This is a minibinder design run against a GyrI-like domain-containing protein from Paenibacillus.

Target sequence: MTIPAHTWAIFPSEPHPWNQFDETIETLYKRFYTEWLPTAGYEQVRGIEFKMYGAKDGLNYIELWFAVRKA

Starting binder, the first incumbent: SRIPVVLELDEDGKLVLRAITPEEAEELKKNLPPLGDDIEPDERVILTAAEREAILKRRVRAAEAAGLPILVEATISDDAQ

Modelled complex:
Amino acid sequence: MTIPAHTWAIFPSEPHPWNQFDETIETLYKRFYTEWLPTAGYEQVRGIEFKMYGAKDGLNYIELWFAVRKA
Amino acid sequence: SRIPVVLELDEDGKLVLRAITPEEAEELKKNLPPLGDDIEPDERVILTAAEREAILKRRVRAAEAAGLPILVEATISDDAQ
């Protein structure tokens, strides 16, 4: 499949060990839904999101990608 | 539903997501490619389609050179009936 041509809001994690993965992901979701989205002037395009897996500083690095549009 | 995929370039140089098995995804997690040098830590970044395209193509090219596929977990349309 291809990546839709939405505007994307990206929330990068801090580098973290695997045993902190769930907590790290929950922190990013909280930042998007409770801190950013209510005041950003954007609305979420529902039905798609990405979690990108990587490494940084020898640890796990994750990005949450949310599709958004100007409200 | 959450679907493990790999981010790739096709023969025409277009970004595509290729589905993989959960077992393949777990194997990829053992040696993930370096990411994030193009995104500021702790910043929320808004990307246009063109900016997204440029960043992702650069990431895929680097991952291909390193032999480390980029793992993505795609969440696609849920049915909450």
């Amino acid at each position: 499949m291809t990546i839709p041509a939405h505007t994307w809001a990206i929330f990068p994690s801090e580098p973290h060990p695997w045993n902190q993965f769930d907590e790290t992901i929950e922190t990013l979701y909280k930042r998007f839904y409770t801190e950013w989205l209510p005041t950003a002037g954007y609305e979420q395009v529902r039905g798609i999101e990405f979690k990108m897996y990587g490494a940084k500083d020898g640890l796990n690095y994750i990005e949450l990608w949310f599709a958004v549009r100007k409200a | 539903s959450r679907i493990p995929v790999v981010l790739e370039l096709d023969e025409d140089g277009k970004l595509v997501l290729r589905a993989i098995t959960p077992e393949e995804a777990e194997e990829l997690k053992k040696n993930l490619p370096p990411l994030g040098d193009d995104i500021e830590p702790d910043e929320r970044v808004i990307l246009t389609a063109a900016e997204r395209e440029a960043i992702l193509k650069r990431r895929v090219r680097a991952a291909e050179a390193a032999g480390l596929p980029i793992l993505v977990e795609a969440t696609i349309s849920d049915d909450a009936q």

Every structure here, and every verdict on a sequence change, was computed from a structure prediction model's own confidence in the interface, not measured at the bench.

The first variant carried two substitutions: L to G at position 32 and L to V at position 56. L32 sits in a loop of the binder, where it packed against the target's W18, Y53 and G54. L56, on the second helix, packed against the target's M52 and W65. Per the model, this pair probably lowered affinity for the target, so the incumbent stayed. G32 only grazed G54 and A55, and V56 kept W65 but lost M52. Both changes removed greasy surface, which likely explains the loss, though the two can't be separated.

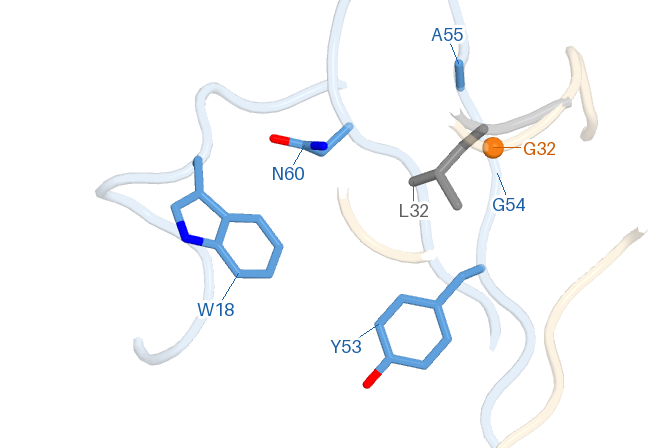
L to G at position 32, with the old side chain in gray, the new one in orange and the target's W18, Y53, G54, A55 and N60 in blue. Only one of the repeated predictions is pictured each time, with dashes for its possible hydrogen bonds; the text follows the consensus of the predictions, so the two can differ.

Next came L to V at position 17, P to N at position 33 and I to V at position 39. L17, on the second strand, shared a backbone hydrogen bond with the target's M1 and packed on M1, I3 and F50. P33, in a loop, had a backbone hydrogen bond with A55, and I39, in another loop, packed on P12. The triple variant was a drop: it was predicted to bind the target worse. The backbone bonds at 17 and 33 survived, but V17 no longer reached F50, and V39 left P12 for slight contact with Y61 and E63. Lost hydrophobic contact at 17 and 39 is a plausible cause, with no way to divide the blame.

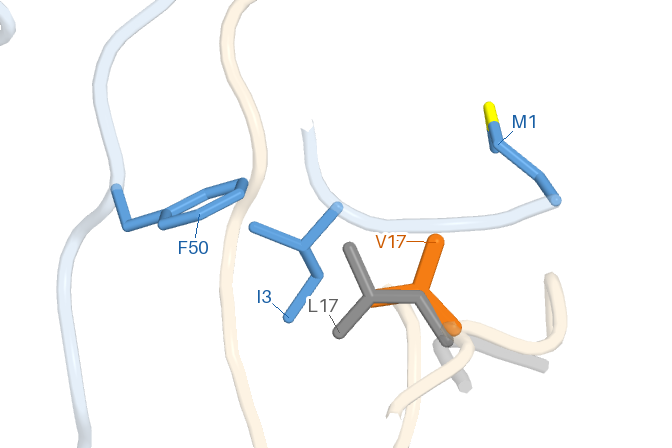
L to V at position 17, beside the target's M1, I3 and F50.

The third variant combined E to Q at position 43, V to A at position 45 and I to V at position 46. E43, in a loop, brushed the target's P12. V45 and I46 lie on the third strand: V45 packed on I10 and paired with its backbone, while I46 packed on A9 and W36. So, this variant versus the running best: the two were predicted to bind about the same, and the incumbent stood. A45 gave up its packing but kept the backbone bond, and V46 swapped A9 for Y42 while holding W36. The preserved backbone pairing may have cushioned the trimmed side chains.

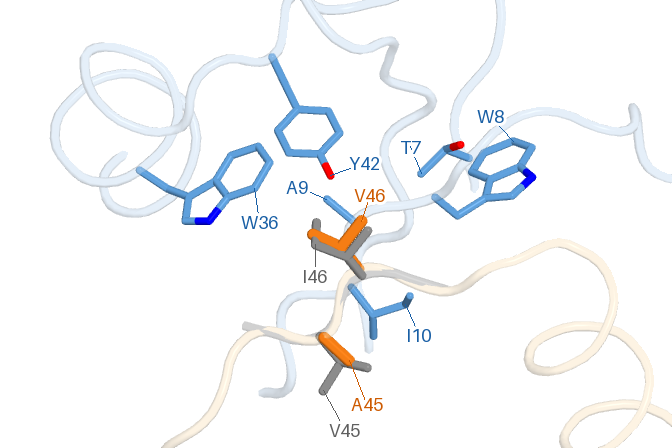
V to A at position 45 and I to V at position 46, near the target's T7, W8, A9, I10, W36 and Y42.

Two loop positions changed next: G to N at position 36 and I to M at position 39. G36 had slight contact with the target's K56, Y61 and E63, and I39 packed on P12. With these substitutions, the binder's predicted affinity for the target stayed about where it was, and neither was carried forward. N36 had no steady contact with the target, while M39 kept P12 and added I10. Methionine is long, flexible and hydrophobic, so it probably suited this greasy patch as well as isoleucine did.

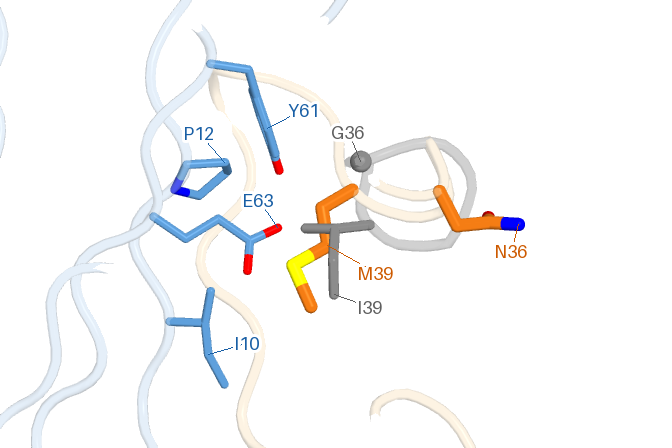
G to N at position 36 and I to M at position 39, with the target's I10, P12, Y61 and E63.

The following variant paired K to E at position 29 with L to M at position 35. K29, on the first helix, packed along the target's W18 and Y53. L35, in a loop, packed on G54 and Y61 and held a backbone hydrogen bond with A55. Binding was evaluated for the pair, which by prediction neither helped nor hurt it. The incumbent remained in place. E29 kept only a light touch on W18, whereas M35 retained all of leucine's contacts and added Y53. The gain at 35 may have offset the loss at 29, but the pair can't show that.

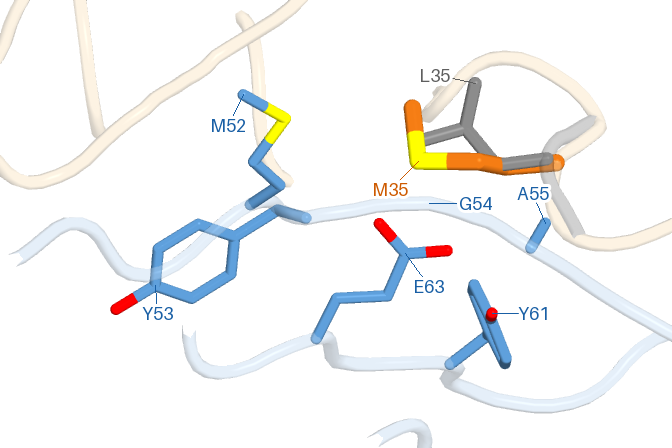
L to M at position 35, near the target's M52, Y53, G54, A55, Y61 and E63.

L to M at position 35 returned, now with L to T at position 47 and L to V at position 71. L47, on the third strand, packed on the target's I10 and W65 and paired with W8 through its backbone. L71, on the fourth strand, packed on Y53 and paired with its backbone. Seemingly, the variant's predicted affinity for the target was about the same as the running best's, and the incumbent held. M35 again added Y53, and V71 kept both of its interactions. T47 lost its packing, and the backbone bonds to I10 and W8 moved to binder residues 44 and 46. That shift may have kept the strands joined despite the more polar threonine.

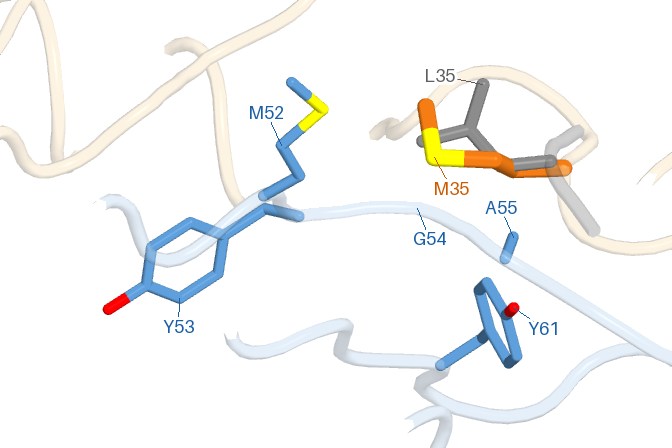
L to M at position 35, with the target's M52, Y53, G54, A55 and Y61.

Then came L to Y at position 15, L to A at position 17 and L to I at position 71. L15, on the second strand, barely met the target's T2. L17 packed on M1, I3 and F50, and L71 packed on Y53, each with a backbone bond as well. Per the model, this trio probably lowered affinity for the target, and it was set aside. Y15 gained packing on I3, and I71 behaved just as leucine had. A17 kept its backbone bond to M1 but lost all its packing. The short alanine is the likeliest weak point, though the variant doesn't isolate it.

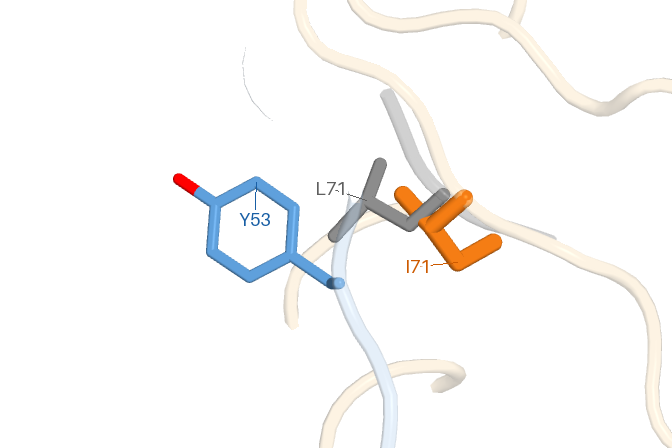
L to I at position 71, beside the target's Y53.

The next three substitutions were R to Q at position 44, R to Q at position 59 and T to D at position 75. R44, in a loop, packed on the target's F11 and W36 and formed a salt bridge with E35, but sat close to the like-charged R31. R59, on the second helix, had a salt bridge with E63. T75, on the fourth strand, packed on E49 and paired with its backbone. The variant was a keeper, predicted to bind the target better, and all three changes passed into the new incumbent. Q44 held F11 and W36 without the charge beside R31, which may have helped. Q59 lost its salt bridge, and D75 put a negative charge near E49, so the contacts don't explain the whole gain.

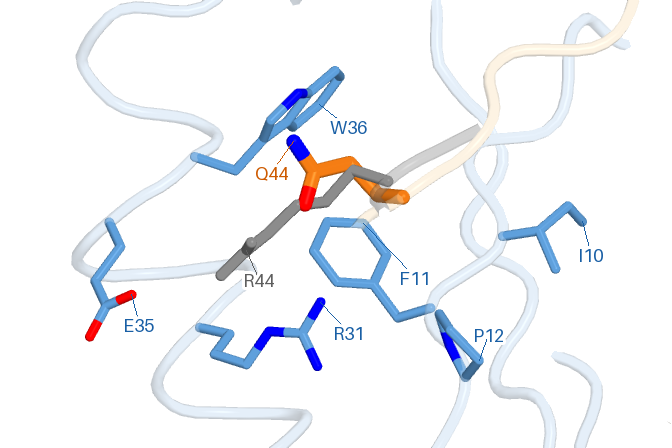
R to Q at position 44, near the target's I10, F11, P12, R31, E35 and W36.

From that new starting point, one variant carried L to S at position 15, L to F at position 35 and Q to Y at position 81. L15 still just brushed the target's T2. L35 now packed on M52, G54 and Y61 and kept its backbone bond to A55, while Q81, in a loop, had no steady contact. So, this variant versus the running best: it was predicted to bind more weakly, and the incumbent stayed. F35 actually touched more of the target, adding Y53 and E63, and Y81 still met nothing. The contacts at the changed positions don't explain the decline, though the backbone bond from the binder's E43 to R31 was lost.

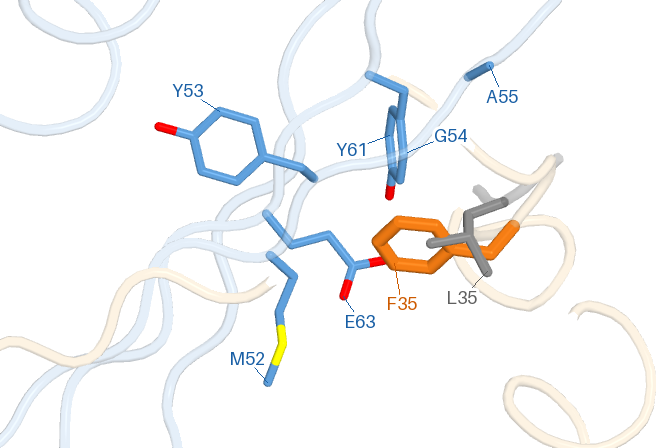
L to F at position 35, with the target's M52, Y53, G54, A55, Y61 and E63.

D to Q at position 42 and I to L at position 76 followed. D42, in a loop, lightly touched the target's R31, and I76, on the fourth strand, packed on M1 and I48. With this pair, the predicted affinity of the binder for the target stayed about where it was, so neither change was kept. Q42 touched E14 as well as R31, both only faintly. L76 held I48 but gave up M1. Keeping a hydrophobic side chain of equal size at 76 probably limited any cost.

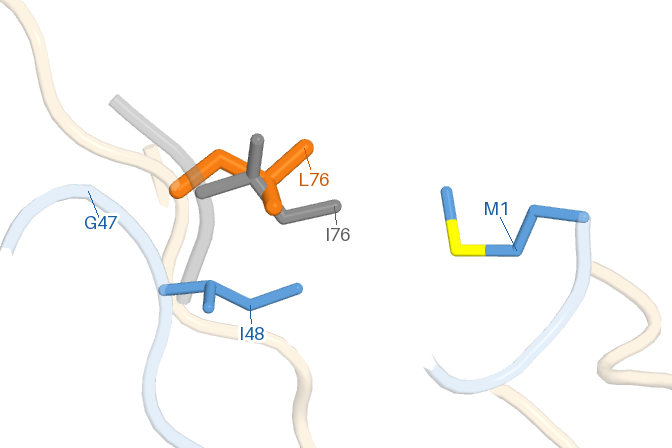
I to L at position 76, near the target's M1, G47 and I48.

Another variant combined I to F at position 3 with I to V at position 55. I3 is on the first strand and I55 on the second helix, and neither had steady contact with the target. Binding was evaluated for the pair, which was predicted to help it, and both changes joined the incumbent. F3 and V55 still didn't touch the target directly. Elsewhere, the binder's V45 packed on I10, L56 regained M52, and A49 on the second helix moved from A5 to I3. An indirect effect through the binder's own packing is possible, but the contacts can't establish it.

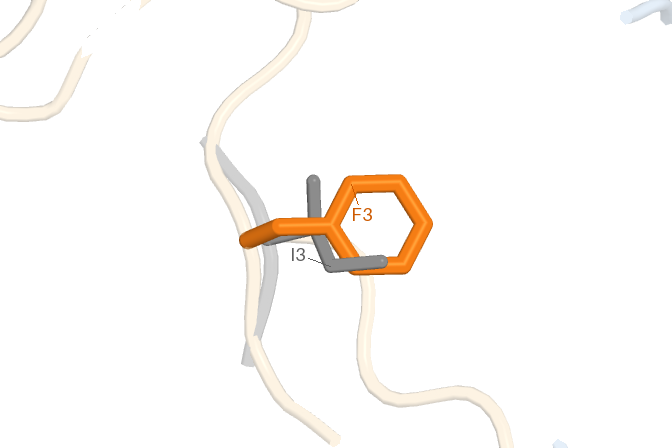
I to F at position 3, with no target residue close enough to be drawn.

Position 17 came up again with L to I, alongside P to R at position 41. L17 packed on the target's M1, I3 and F50 and paired with M1's backbone, while P41, in a loop, had a backbone hydrogen bond to R31. Seemingly, the variant's predicted affinity for the target was much lower than the running best's. The incumbent was unchanged. I17 kept M1 and I3 but lost F50, as valine had. R41 traded its bond to R31 for a salt bridge with E14. Isoleucine is as greasy as leucine but shaped differently, so poor fit at 17 may have contributed, as may the new positive charge in a region that includes R31.

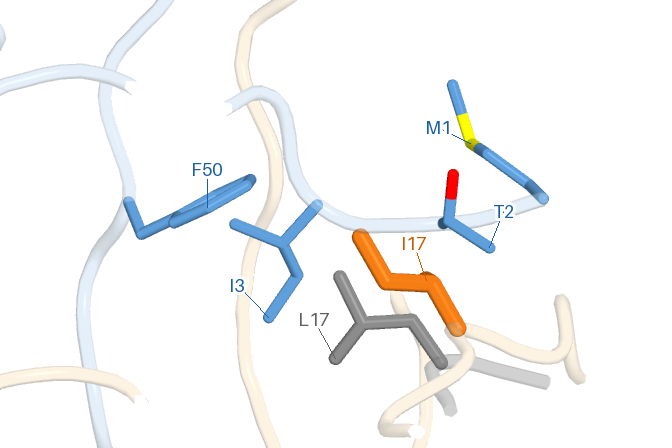
L to I at position 17, beside the target's M1, T2, I3 and F50.

Next were I to K at position 39 and R to L at position 52. I39 packed on the target's P12, and R52, on the second helix, formed a salt bridge with E63. Per the model, this pair probably did not noticeably alter affinity for the target, and the incumbent stayed. K39 packed on I10, P12 and E63, and added a salt bridge with E63 and a backbone bond to K56. L52 gave up its own salt bridge for packing on W8 and W65. In effect, the positive partner for E63 moved from 52 to 39, which may be why little changed.

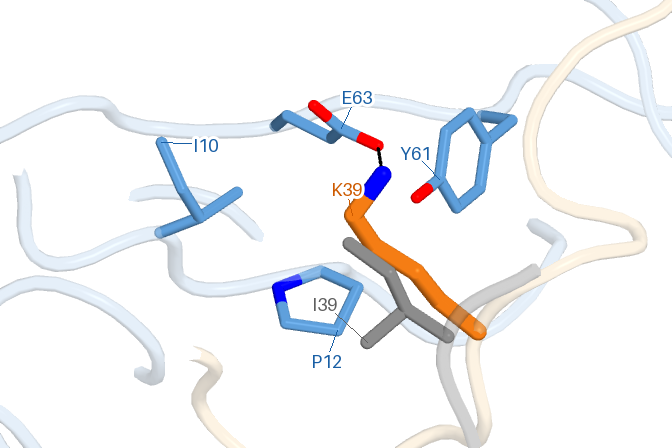
I to K at position 39, with the target's I10, P12, Y61 and E63.

L to Q at position 32 was then joined by A to L at position 49. L32 packed on the target's W18, Y53 and G54, and A49 packed on I3. The variant brought no gain and no loss in predicted binding, so its changes were dropped. Q32 kept only G54, and L49 still packed on I3 without adding a new partner. Glutamine's polarity doesn't match the aromatic patch, yet the prediction barely moved, and the contacts don't say why.

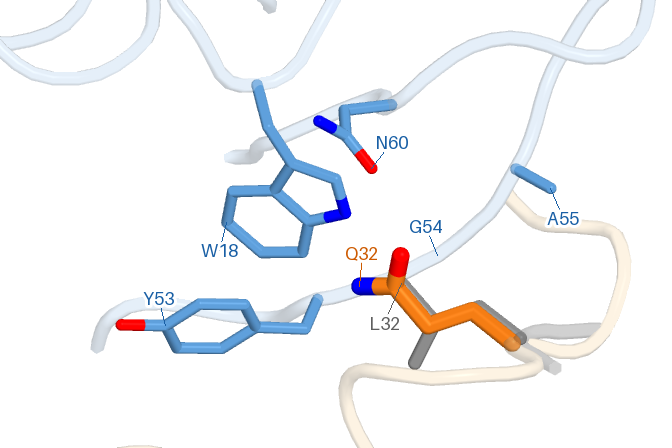
L to Q at position 32, near the target's W18, Y53, G54, A55 and N60.

The next pair was L to A at position 15 and E to Y at position 40. L15 barely met the target's T2, and E40, in a loop, had similarly faint contact with P12. So, this variant versus the running best: it was predicted to bind more weakly, and the incumbent held. Both new residues made the same faint contacts as the old ones. The backbone bonds from the binder's P41 and E43 to R31 disappeared, which might reflect a disturbed loop, but the direct contacts at 15 and 40 don't account for the result.

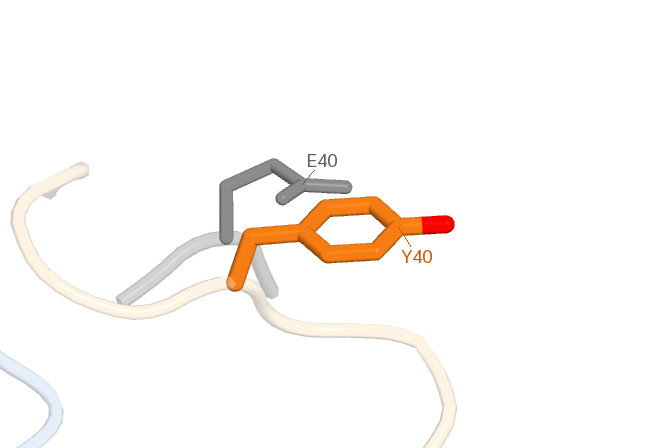
E to Y at position 40, with no target residue close enough to be drawn.

Q to G at position 44 and I to D at position 46 came together next. Q44 packed on the target's F11 and W36, and I46 packed on A9, W36 and Y42. With these substitutions, the predicted affinity of the binder for the target fell, and neither was carried forward. G44 gained a backbone bond with I10 but lost both aromatic partners, while D46 only grazed W8. Removing one side chain and placing a charge where a greasy one had been probably stripped the cover from W36.

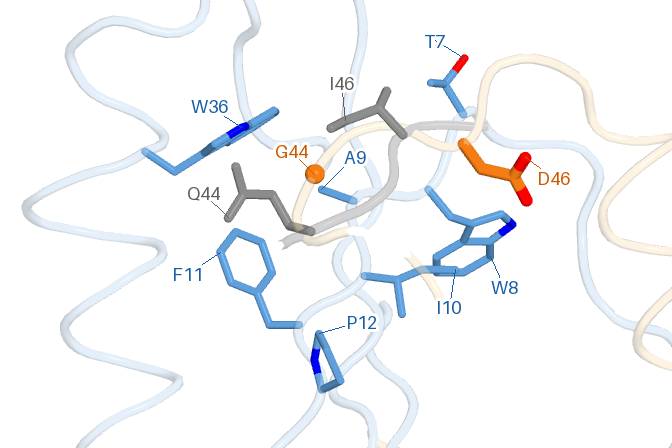
Q to G at position 44 and I to D at position 46, near the target's T7, W8, A9, I10, F11, P12 and W36.

Three substitutions followed: K to R at position 29, Q to S at position 44 and R to M at position 52. K29 packed on the target's W18 and Y53, Q44 on F11 and W36, and R52 bridged to E63. Binding was evaluated for the trio, which was predicted to hurt it badly, leaving the incumbent in place. R29 kept Y53 but lost W18, and S44 kept F11 but lost W36. M52 exchanged its salt bridge for packing on I3, W8 and W65. The short serine's lost reach to W36 is one plausible contributor among three.

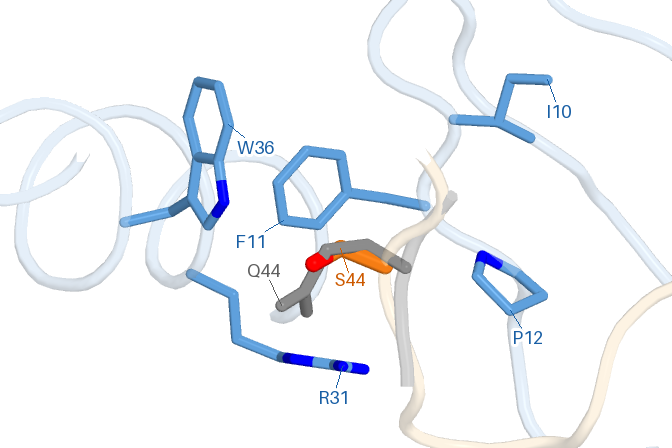
Q to S at position 44, with the target's I10, F11, P12, R31 and W36.

I to M at position 46 was paired with R to H at position 52. I46 packed on the target's A9, W36 and Y42, and R52 had its salt bridge with E63. Seemingly, the variant's predicted affinity for the target was about the same as the running best's, and the incumbent stayed. M46 kept every partner and added T7. H52 gave up E63 and packed on W8 and W65 instead. Methionine probably satisfied the hydrophobic pocket at 46, while the ring of histidine found aromatic company.

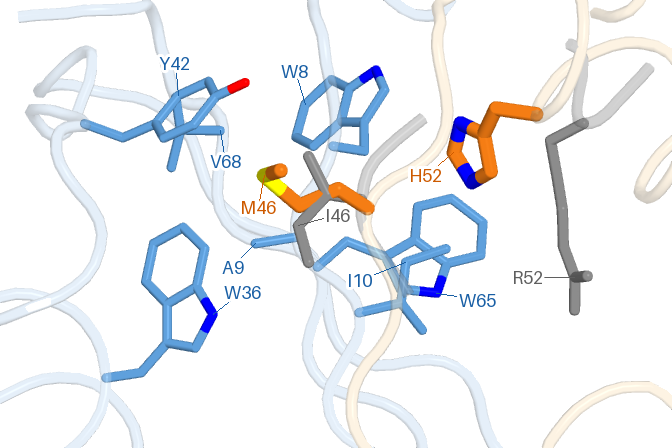
I to M at position 46 and R to H at position 52, near the target's W8, A9, I10, W36, Y42, W65 and V68.

Another variant brought L to H at position 32, D to Y at position 42 and L to M at position 56. L32 packed on the target's W18, Y53 and G54, D42 lightly touched R31, and L56 packed on M52 and W65. Per the model, this trio probably lowered affinity for the target, so the incumbent was kept. H32 lost W18, Y42 packed on E14, and M56 exchanged M52 for I3. The binder's K29 also came away from W18 and Y53. Weaker cover over that aromatic pair is a reasonable suspect, though three changes came together.

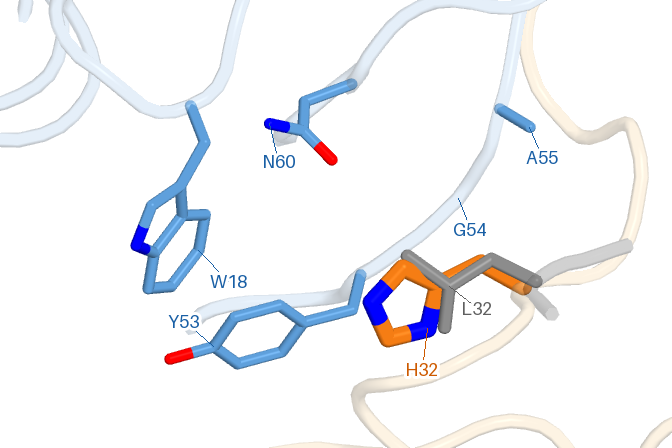
L to H at position 32, beside the target's W18, Y53, G54, A55 and N60.

That left the incumbent with F3 and V55 as the overall best, still carrying Q44, Q59 and D75, and predicted to bind far better than the starting design.

Best design: SRFPVVLELDEDGKLVLRAITPEEAEELKKNLPPLGDDIEPDEQVILTAAEREAVLKRQVRAAEAAGLPILVEADISDDAQ

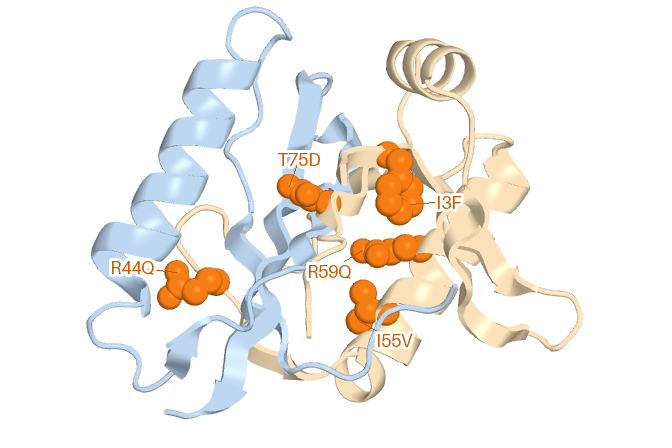
The whole predicted complex, with the target in pale blue, the binder in pale orange and the side chains that differ from the start as orange spheres.

What the predictions favor against this target is a binder that pairs with its strands and covers its exposed greasy and aromatic residues. Backbone bonds from the binder's third strand reach I10 and W8, and those from its fourth reach Y53, K51 and E49. E73 adds a salt bridge to K51.

Position 17 gives the most consistent lesson: leucine covers M1, I3 and F50, and the variants with valine, alanine or isoleucine there all lost F50 and were predicted worse, though always with other changes alongside. Position 46 favors a hydrophobic side chain over A9, W36 and Y42. Valine and methionine were tolerated, while aspartate appeared in a weaker variant. At 44, the favored residue is glutamine, neutral yet long enough to cover F11 and W36. Glycine and serine lost some or all of that cover in weaker variants.

Leucine is the safest choice at 56, facing M52 and W65, and at 32, facing W18 and Y53, although glutamine at 32 was tolerated in one pairing. At 35, leucine or methionine suits the patch around G54 and Y61, while the one variant with phenylalanine fared worse despite its extra contacts. Positions 39 and 52 are more forgiving: 39 accepted methionine or lysine, and 52 accepted leucine or histidine in place of arginine's bridge to E63.

The things to avoid are shortened side chains over the aromatic residues, a buried charge at 46, and the assumption that more contacts mean better predicted binding. Position 15 hardly touches the target, yet all three variants that changed it were predicted worse, while the changes at 3 and 55 came with a gain without touching the target at all. Because substitutions were almost always tested in groups, these are preferences to test one at a time.